# Reading a nanobody interface on a Thorarchaeota UPF0235 protein

A methionine juts from a loop near the N-terminus of the target, UPF0235 protein E3J82_03340 from a Thorarchaeota archaeon. Around it lie further loops, strands and a helix, which a 116-residue nanobody faces with its CDRs and framework. All structures and binding outcomes here come from prediction, not measurement.

Target sequence: MCPTYMSKMVVEDTADGVLLRVVVKPKSRTRTFIAEIGVESVNLNLRAPAREGKANAELLKRVAKLLKLSTADVVLVSGSKSRDKTLLIRGVMADRVLGALQAVKNNK

Starting nanobody: QVQLQESGGGLVQAGGSLRLSCAASGNIGSILIAGWYRQAPGKEREFVAGILGGSTDYADSVKGRFTISRDNAKNTVYLQMNSLKPEDTAVYYCAALFPSGTRNYWGQGTQVTVSS

Modelled complex:
Amino acid sequence: MCPTYMSKMVVEDTADGVLLRVVVKPKSRTRTFIAEIGVESVNLNLRAPAREGKANAELLKRVAKLLKLSTADVVLVSGSKSRDKTLLIRGVMADRVLGALQAVKNNK
Amino acid sequence: QVQLQESGGGLVQAGGSLRLSCAASGNIGSILIAGWYRQAPGKEREFVAGILGGSTDYADSVKGRFTISRDNAKNTVYLQMNSLKPEDTAVYYCAALFPSGTRNYWGQGTQVTVSS
């Protein structure tokens, strides 16, 4: 009954910031960060292994850099031990996050 | 100021087809992402299909039967529903994201009833 039903789109505005849904591939050999931008998630290639939080740290750092934000503004809110992750991003709106992802993907 | 208006619902026999439309109104720009969701009585709202540019996604339960598409000139998203089953009976909602950075907008829903 609550009208705040989550759409589960790749980006979604909330009262606390933008949710960004990602699927990560750790230990990737490709230099391409953004593999695919889908309706429900963006597929990201990370160099770091999926251990000791290294992949998560790289994820947060690279997303913050892409958006020209501080790492403090990009928080992992679910999926710390999963390839399927959700980030909360402050200081920006969903259309800007989507546009930044698209711009980076198109310019590689 | 954005309004999403669903249309095309109704009563149909099992095996039949319906085409839902979701028209965006207001001077807000093109739809960036759109999706169709449904809610059957007593159940949670679930994802049905979505479109972002040339990419589409479908729930497993509708793959091969439903097709999402869009007409950018009309700022309208469609859901072609074929081979309908009684379990497809639900209120269908559209949701969309627009360039203005507002919250995802939802339509008010359209009823689809599939009789056996």
């Amino acid at each position: 009954m609550c009208p705040t039903y989550m759409s589960k789109m790749v980006v979604e505005d909330t009262a606390d910031g933008v949710l960004l849904r990602v699927v990560v591939k750790p230990k990737s050999r490709t230099r391409t960060f953004i593999a695919e931008i889908g309706v429900e998630s963006v597929n990201l290639n990370l160099r770091a292994p999926a251990r000791e939080g290294k992949a998560n740290a790289e994820l947060l750092k690279r997303v913050a850099k892409l958006l020209k934000l501080s790492t403090a503004d990009v928080v992992l809110v679910s999926g710390s031990k999963s390839r399927d992750k959700t980030l909360l991003i402050r200081g920006v709106m969903a259309d800007r996050v989507l546009g930044a992802l698209q711009a980076v993907k198109n310019n590689k | 100021q954005v309004q999403l208006q669903e249309s095309g619902g109704g009563l149909v026999q099992a095996g039949g087809s319906l085409r839902l439309s979701c028209a965006a109104s207001g001077n807000i720009g093109s739809i960036l992402i759109a999706g169709w969701y449904r809610q059957a009585p007593g159940k949670e709202r679930e994802f049905v299909a979505g479109i972002l540019g040339g990419s589409t996604d479908y729930a497993d339960s509708v793959k091969g039967r439903f097709t999402i598409s869009r007409d950018n000139a009309k700022n309208t998203v469609y859901l072609q529903m074929n081979s309908l089953k009684p379990e497809d009976t639900a209120v269908y909602y559209c949701a969309a994201l627009f360039p203005s950075g507002t919250r995802n907008y939802w339509g008010q829903g359209t009823q689809v009833t599939v009789s056996s």

Numbering runs sequentially along each chain, with no antibody scheme. Every substitution is in the binder, and each candidate is built on the running best and compared with it.

## 1. Leu52→Ile

Leu52, in CDR2, rests against the target's Val39. How would isoleucine change predicted engagement?

It weakens engagement, and no reliable pose emerges. Isoleucine is just as hydrophobic but branches nearer the backbone, so shape may matter here. Leucine stays.

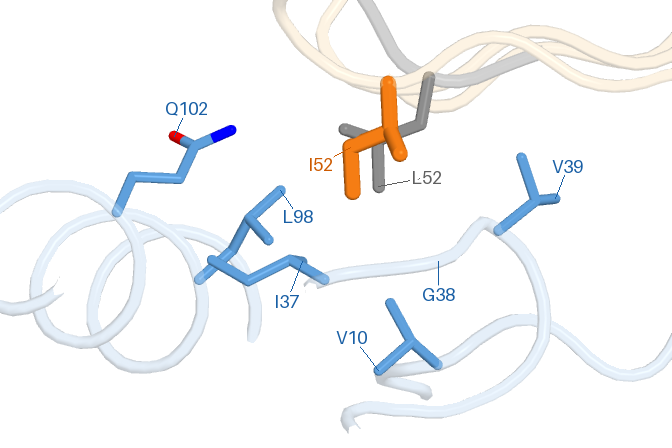
Leu52→Ile near target Ile37, Val39 and Leu98, with the old side chain gray, the new one orange and target residues blue. These views use one predicted model apiece and draw its polar contacts as dashes; only those that persist from model to model count as bonds in the text.

## 2. Asn104→Met

Asn104, in CDR3, hydrogen-bonds to the target's Ser7. True or false: the methionine variant and the running best are predicted to bind about equally?

False; the variant is predicted to bind worse, and its placement is uncertain. Methionine lacks the amide that presumably helps anchor this loop. Asparagine stays.

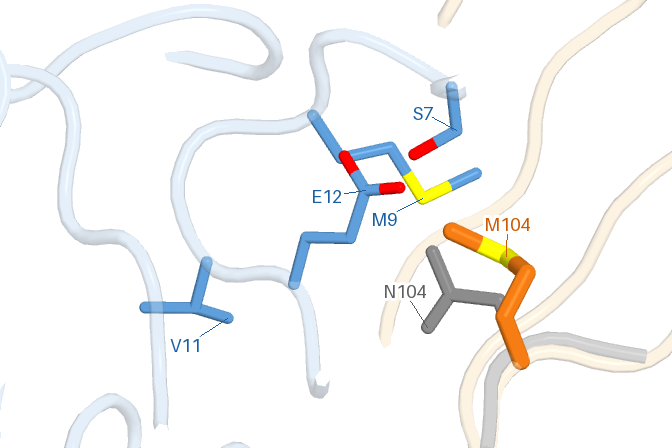
Asn104→Met, laid onto the earlier pose, near target Ser7, Met9 and Val11.

## 3. Leu52→Phe

If phenylalanine replaced Leu52 against the target's Val39, would the binder lose grip?

Yes, its modelled grip loosens, with no dependable docking arrangement. A rigid ring may fit poorly where leucine sits. With isoleucine also behind, hydrophobicity alone seems insufficient, and leucine is kept.

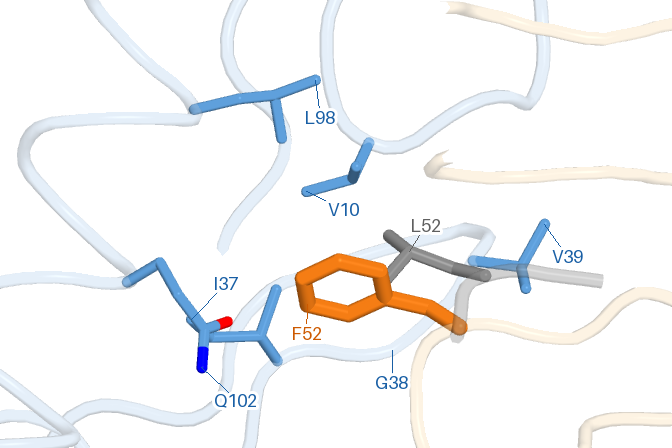
Leu52→Phe near target Ile37, Val39 and Leu98.

## 4. Pro99→Ser

Pro99, in CDR3, only grazes Asp95 on the target's helix. How does a serine variant fare against the running best?

It fares about equally in prediction. Serine grazes the same aspartate, suggesting that neither side chain contributes much. Proline remains.

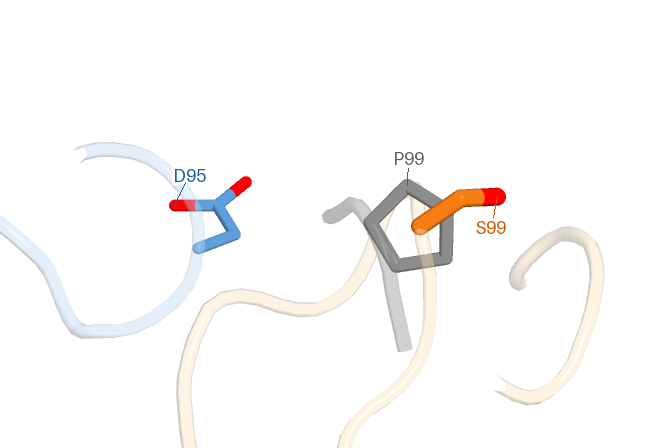
Pro99→Ser beside target Asp95.

## 5. Asp57→Ser

Asp57, in CDR2, touches the target's Val39 and lies near its Glu40. How would serine change engagement?

It greatly strengthens predicted engagement. Ser57 contacts both residues and hydrogen-bonds to Glu40, probably replacing repulsion between two acids with a favorable pairing. In the framework, Tyr37 gains the target's Met6 and Met9, Phe47 trades Glu40 for Met9, and Trp106 leaves Ser7. This becomes the running best.

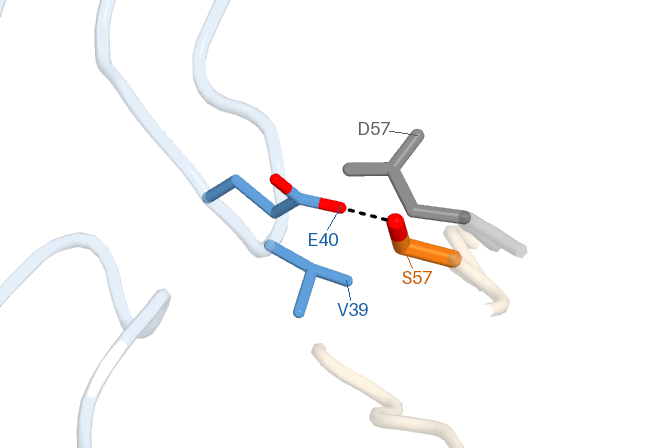
Asp57→Ser beside target Val39 and Glu40.

## 6. Ala34→Lys

Ala34, in CDR1, makes faint contact with the target's Met9. True or false: a lysine variant is expected to bind about as well as the running best?

False; predicted binding is far worse, and no convincing pose is found. A long, charged side chain probably finds neither room nor a partner beside the methionine. Alanine stays.

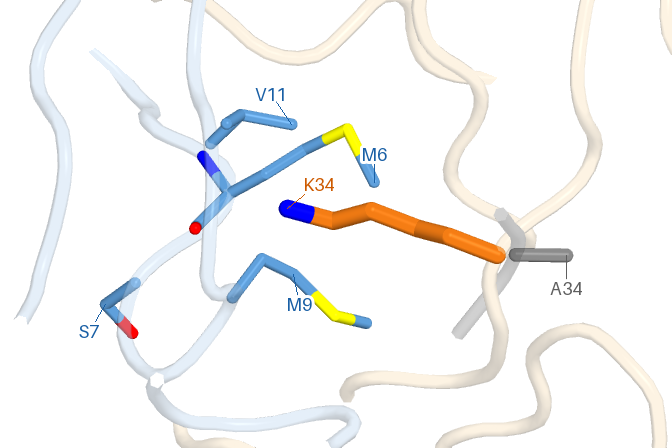
Ala34→Lys, laid onto the earlier pose, near target Met6, Ser7 and Met9.

## 7. Ser57→Gly

Ser57 touches the target's Val39 and hydrogen-bonds to Glu40. With glycine here, would the binder lose grip?

Yes, its computed grip loosens. Gly57 only brushes Val39, although the backbone of the binder's Ser100 gains a hydrogen bond to the target's Asp95. Serine evidently offers more than the absence of charge, most likely through its hydroxyl, and is retained.

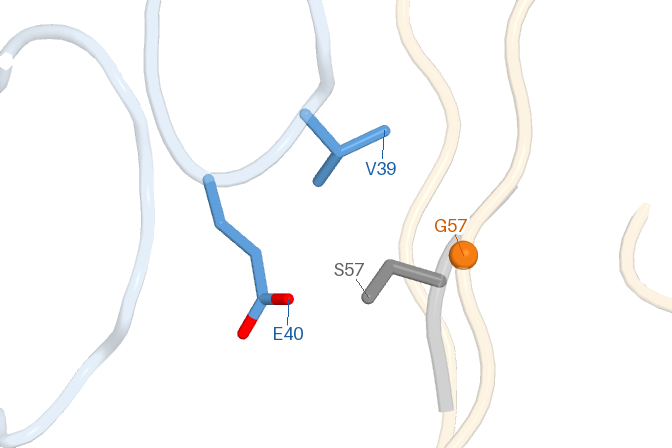
Ser57→Gly beside target Val39 and Glu40.

## 8. Ile33→Leu

Ile33, in CDR1, lies against the target's Met9. How does the leucine variant compare with the running best?

It fares better in prediction and is carried forward. Leu33 touches the same methionine, so the contacts do not explain the gain. Branching farther from the backbone may give a closer fit.

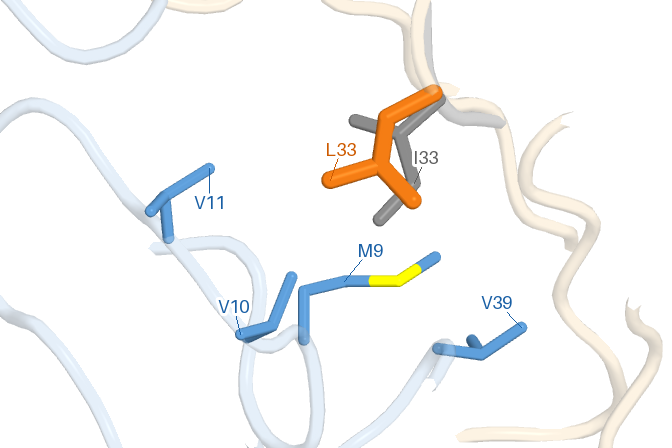
Ile33→Leu near target Met9, Val11 and Val39.

## 9. Ser57→Asp

Ser57 still sits against the target's Val39 and hydrogen-bonds to Glu40. With Leu33 in place, how would aspartate change engagement?

It sharply weakens predicted engagement. Asp57 touches both residues, but the hydrogen bond disappears and two negative charges meet again. This reversal supports repulsion as the explanation. Serine stays.

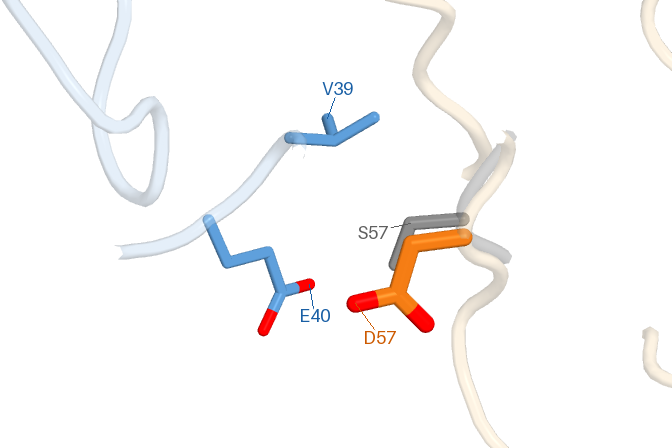
Ser57→Asp beside target Val39 and Glu40.

## 10. Leu97→Phe

Leu97, in CDR3, leans on the target's helical Ala94. True or false: phenylalanine leaves predicted binding about the same?

False; the variant is predicted to bind far worse. Yet Phe97 keeps Ala94 and adds Val11, while the binder's Leu32 and Leu33 reach the target's Leu98, and Leu52 reaches its Ile37. These contacts do not account for the loss; the ring may force a less favorable seating. Leucine is kept.

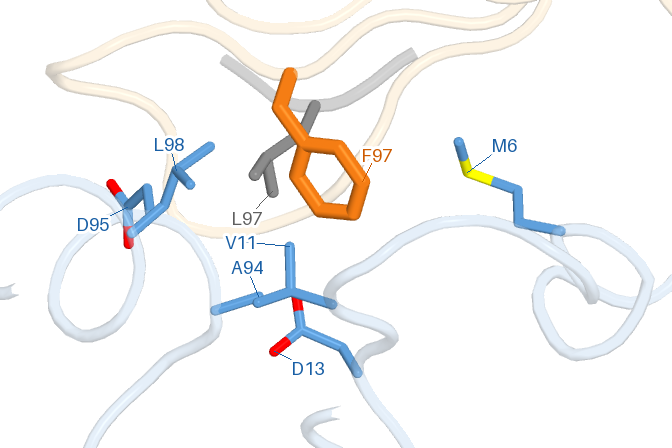
Leu97→Phe near target Val11, Ala94 and Leu98.

## 11. Ala95→Ile + Asn104→Arg

In CDR3, Ala95 and Asn104 both touch the target's Met6, and Asn104 now hydrogen-bonds to the backbone of its Asp13. With isoleucine and arginine in their places, would the binder lose grip?

Yes, its predicted grip loosens. Ile95 meets Met9 instead, and Arg104 merely skims Val11 and Glu12. The binder's Arg45 gains Tyr5 and Leu52 gains Ile37, but its Tyr37 loses a hydrogen bond to the Ser7 backbone. Added bulk may displace the target's N-terminal loop, though neither substitution can be singled out. Both are dropped.

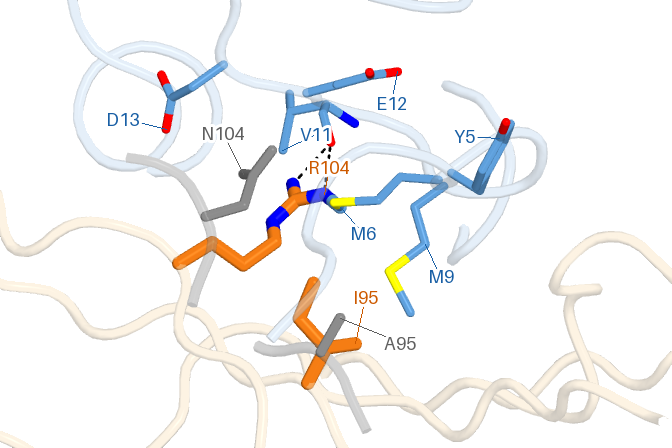
Ala95→Ile + Asn104→Arg near target Met6, Met9, Val11 and Asp13.

## 12. Ser57→Lys + Phe98→Arg

Ser57 contacts the target's Val39 and Glu40, while Phe98, in CDR3, just brushes its Asp95. How does a variant with positive charges at both positions fare?

It fares far worse in prediction. Lys57 keeps both neighbors and forms a salt bridge with Glu40, while Arg98 finds no lasting partner. Losing phenylalanine might unsettle CDR3, or lysine might fit poorly; this pair cannot tell us which. Neither is kept.

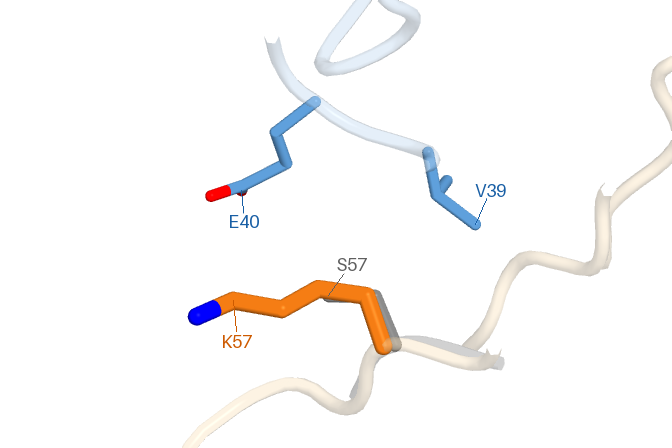
Ser57→Lys beside target Val39 and Glu40.

## 13. Leu33→Val

Leu33 rests on the target's Met9. How would valine change engagement?

It greatly weakens modelled engagement. Val33 still touches Met9, but the binder's Phe47 loses that contact, while Leu52 picks up the target's Ile37 and Gly38. Valine branches early, like isoleucine, and is shorter, so it plausibly fills this space least well of the three. Leucine stays.

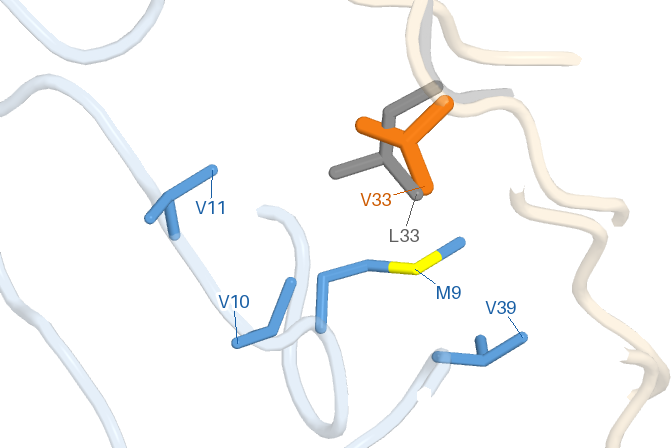
Leu33→Val near target Met9, Val11 and Val39.

## 14. Ser100→Gly + Thr102→Gly

In CDR3, Ser100 lightly touches the target's Asp95, and Thr102 its Met93. True or false: the double-glycine variant and the running best are expected to bind about equally?

False; the variant is predicted to bind better. Both new glycines hydrogen-bond to Asp95 through their backbones, while Leu33 gains the target's Leu98 and Leu52 its Ile37. Glycine's flexibility probably lets the loop turn its backbone amides toward the carboxylate. The credit belongs to the pair, and both are carried forward.

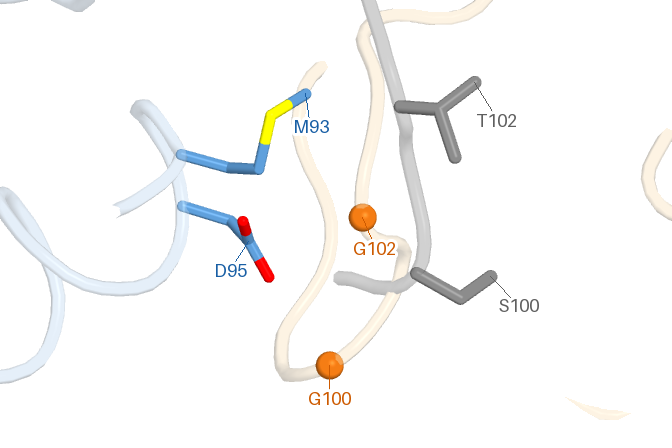
Ser100→Gly + Thr102→Gly near target Met93 and Asp95.

## 15. Gly102→Thr + Asn104→Tyr

Gly102 bonds to the target's Asp95, while Asn104 touches Met6 and now hydrogen-bonds to the Thr4 backbone. Would threonine and tyrosine at these positions cost grip?

Yes, the computed grip loosens. Thr102 gives up the Asp95 bond and only grazes Asp13 and Met93. Tyr104 contacts Met6 and Val11, hydrogen-bonding to Val11's backbone and, through its own backbone, to Asp13. Leu97 also gains the target's Asp95. The new contacts apparently fail to repay the lost ones, though either substitution could be responsible. Both are set aside.

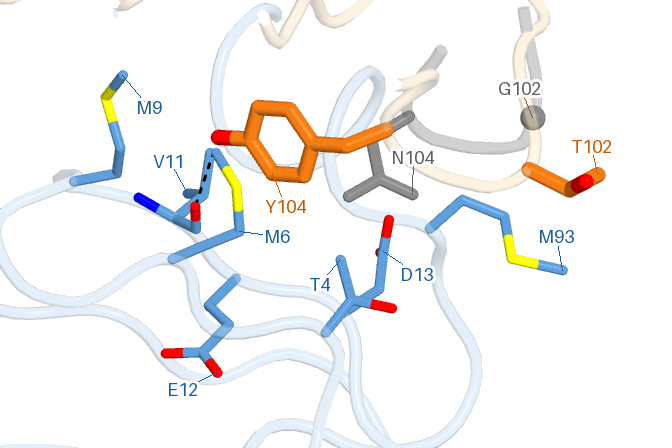
Gly102→Thr + Asn104→Tyr near target Thr4, Met6, Val11, Asp13 and Met93.

## 16. Gly50→Asp

Gly50, in CDR2, sits at the edge of contact with the target's Met9 and Val39. How does an aspartate variant fare?

It fares far worse in prediction and settles into no trustworthy pose. A carboxylate would probably be crowded and deprived of water between these hydrophobic residues. Glycine remains.

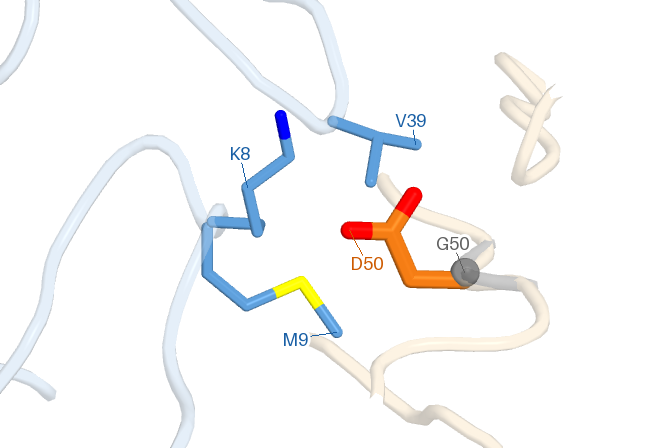
Gly50→Asp, laid onto the earlier pose, near target Lys8, Met9 and Val39.

## 17. Ala96→Asp

Ala96, in CDR3, has only glancing contact with the target's Met6. How would aspartate change engagement?

It severely weakens predicted engagement. Asp96 holds no steady contact, the binder's Ala95 and Asn104 lose Met6, and its Tyr37 loses the bond to Ser7's backbone. The charge may distort the base of CDR3, where the target's loop rests. Alanine stays.

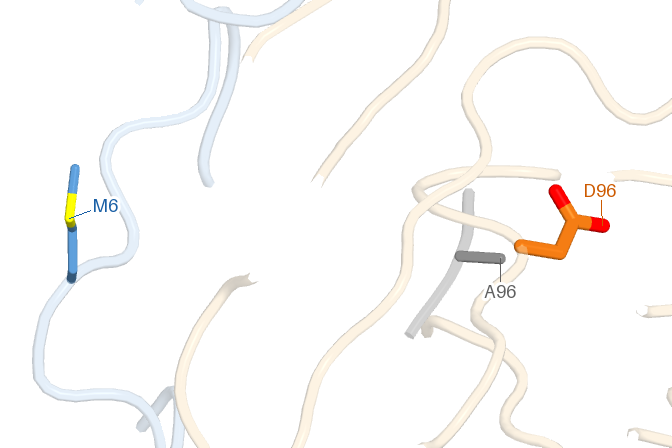
Ala96→Asp beside target Met6.

## 18. Ala95→Leu + Phe98→Lys

The binder's Ala95 lies against the target's Met6, and its Phe98 skims the target's Asp95. True or false: leucine and lysine here leave predicted binding about equal?

False; the variant is predicted to bind far worse. Leu95 meets Met9 instead, and Lys98 only skims the aspartate. Asn104 loses Met6, and Tyr37 its bond to Ser7's backbone. The echo of candidate 11 suggests that bulk at binder position 95 displaces Met6, but the lysine may also contribute. Neither is kept.

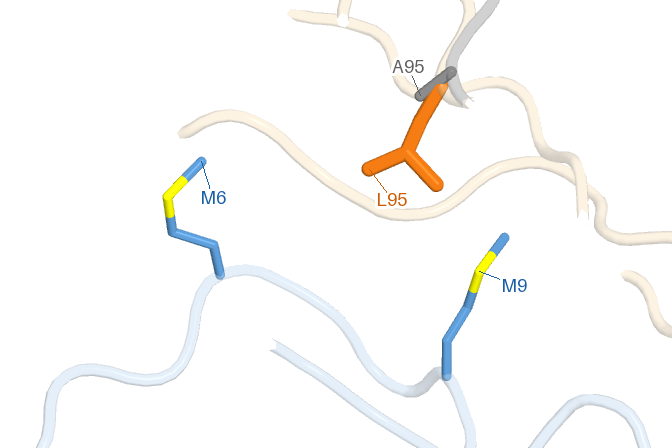
Ala95→Leu beside target Met6 and Met9.

## The resulting design

The best overall is candidate 14, carrying Ile33→Leu + Asp57→Ser + Ser100→Gly + Thr102→Gly. It is predicted to bind far better than the starting nanobody, with a confidently modelled interface.

Final nanobody: QVQLQESGGGLVQAGGSLRLSCAASGNIGSILLAGWYRQAPGKEREFVAGILGGSTSYADSVKGRFTISRDNAKNTVYLQMNSLKPEDTAVYYCAALFPGGGRNYWGQGTQVTVSS

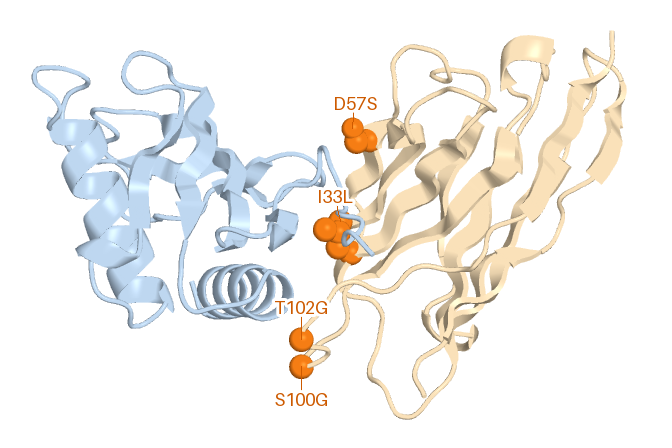
The whole final complex, with the target pale blue, the binder pale orange and side chains that differ from the start as orange spheres.

## What this target wants

The predictions favor a close, largely hydrophobic fit around the target's Met6 and Met9. The binder's Leu33, Tyr37 and Phe47 meet Met9, while Tyr37, Ala95, Leu97, Asn104 and Trp106 surround Met6. Hydrogen bonds secure this loop's backbone, from Tyr37 to Ser7 and from Asn104 and Trp106 to Thr4.

Leucine is preferred over the alternatives tried at binder positions 33, 52 and 97. Leu52 covers the target's Ile37, Val39 and Leu98, and Leu97 reaches Ala94.

The target's two interface acids favor neutral hydrogen-bond donors. Glu40 pairs with the small hydroxyl side chain of Ser57, and Asp95 with the backbones of Gly100, Gly101 and Gly102.

The predictions argue against an acid at binder position 57, charged replacements for the small Ala34, Gly50 and Ala96, and aromatic rings at 52 or 97. Bulk at 95 and positive charges at 57 or 98 also look unpromising, although they appear only in paired substitutions. Extra contacts, even a salt bridge, do not by themselves promise better predicted binding.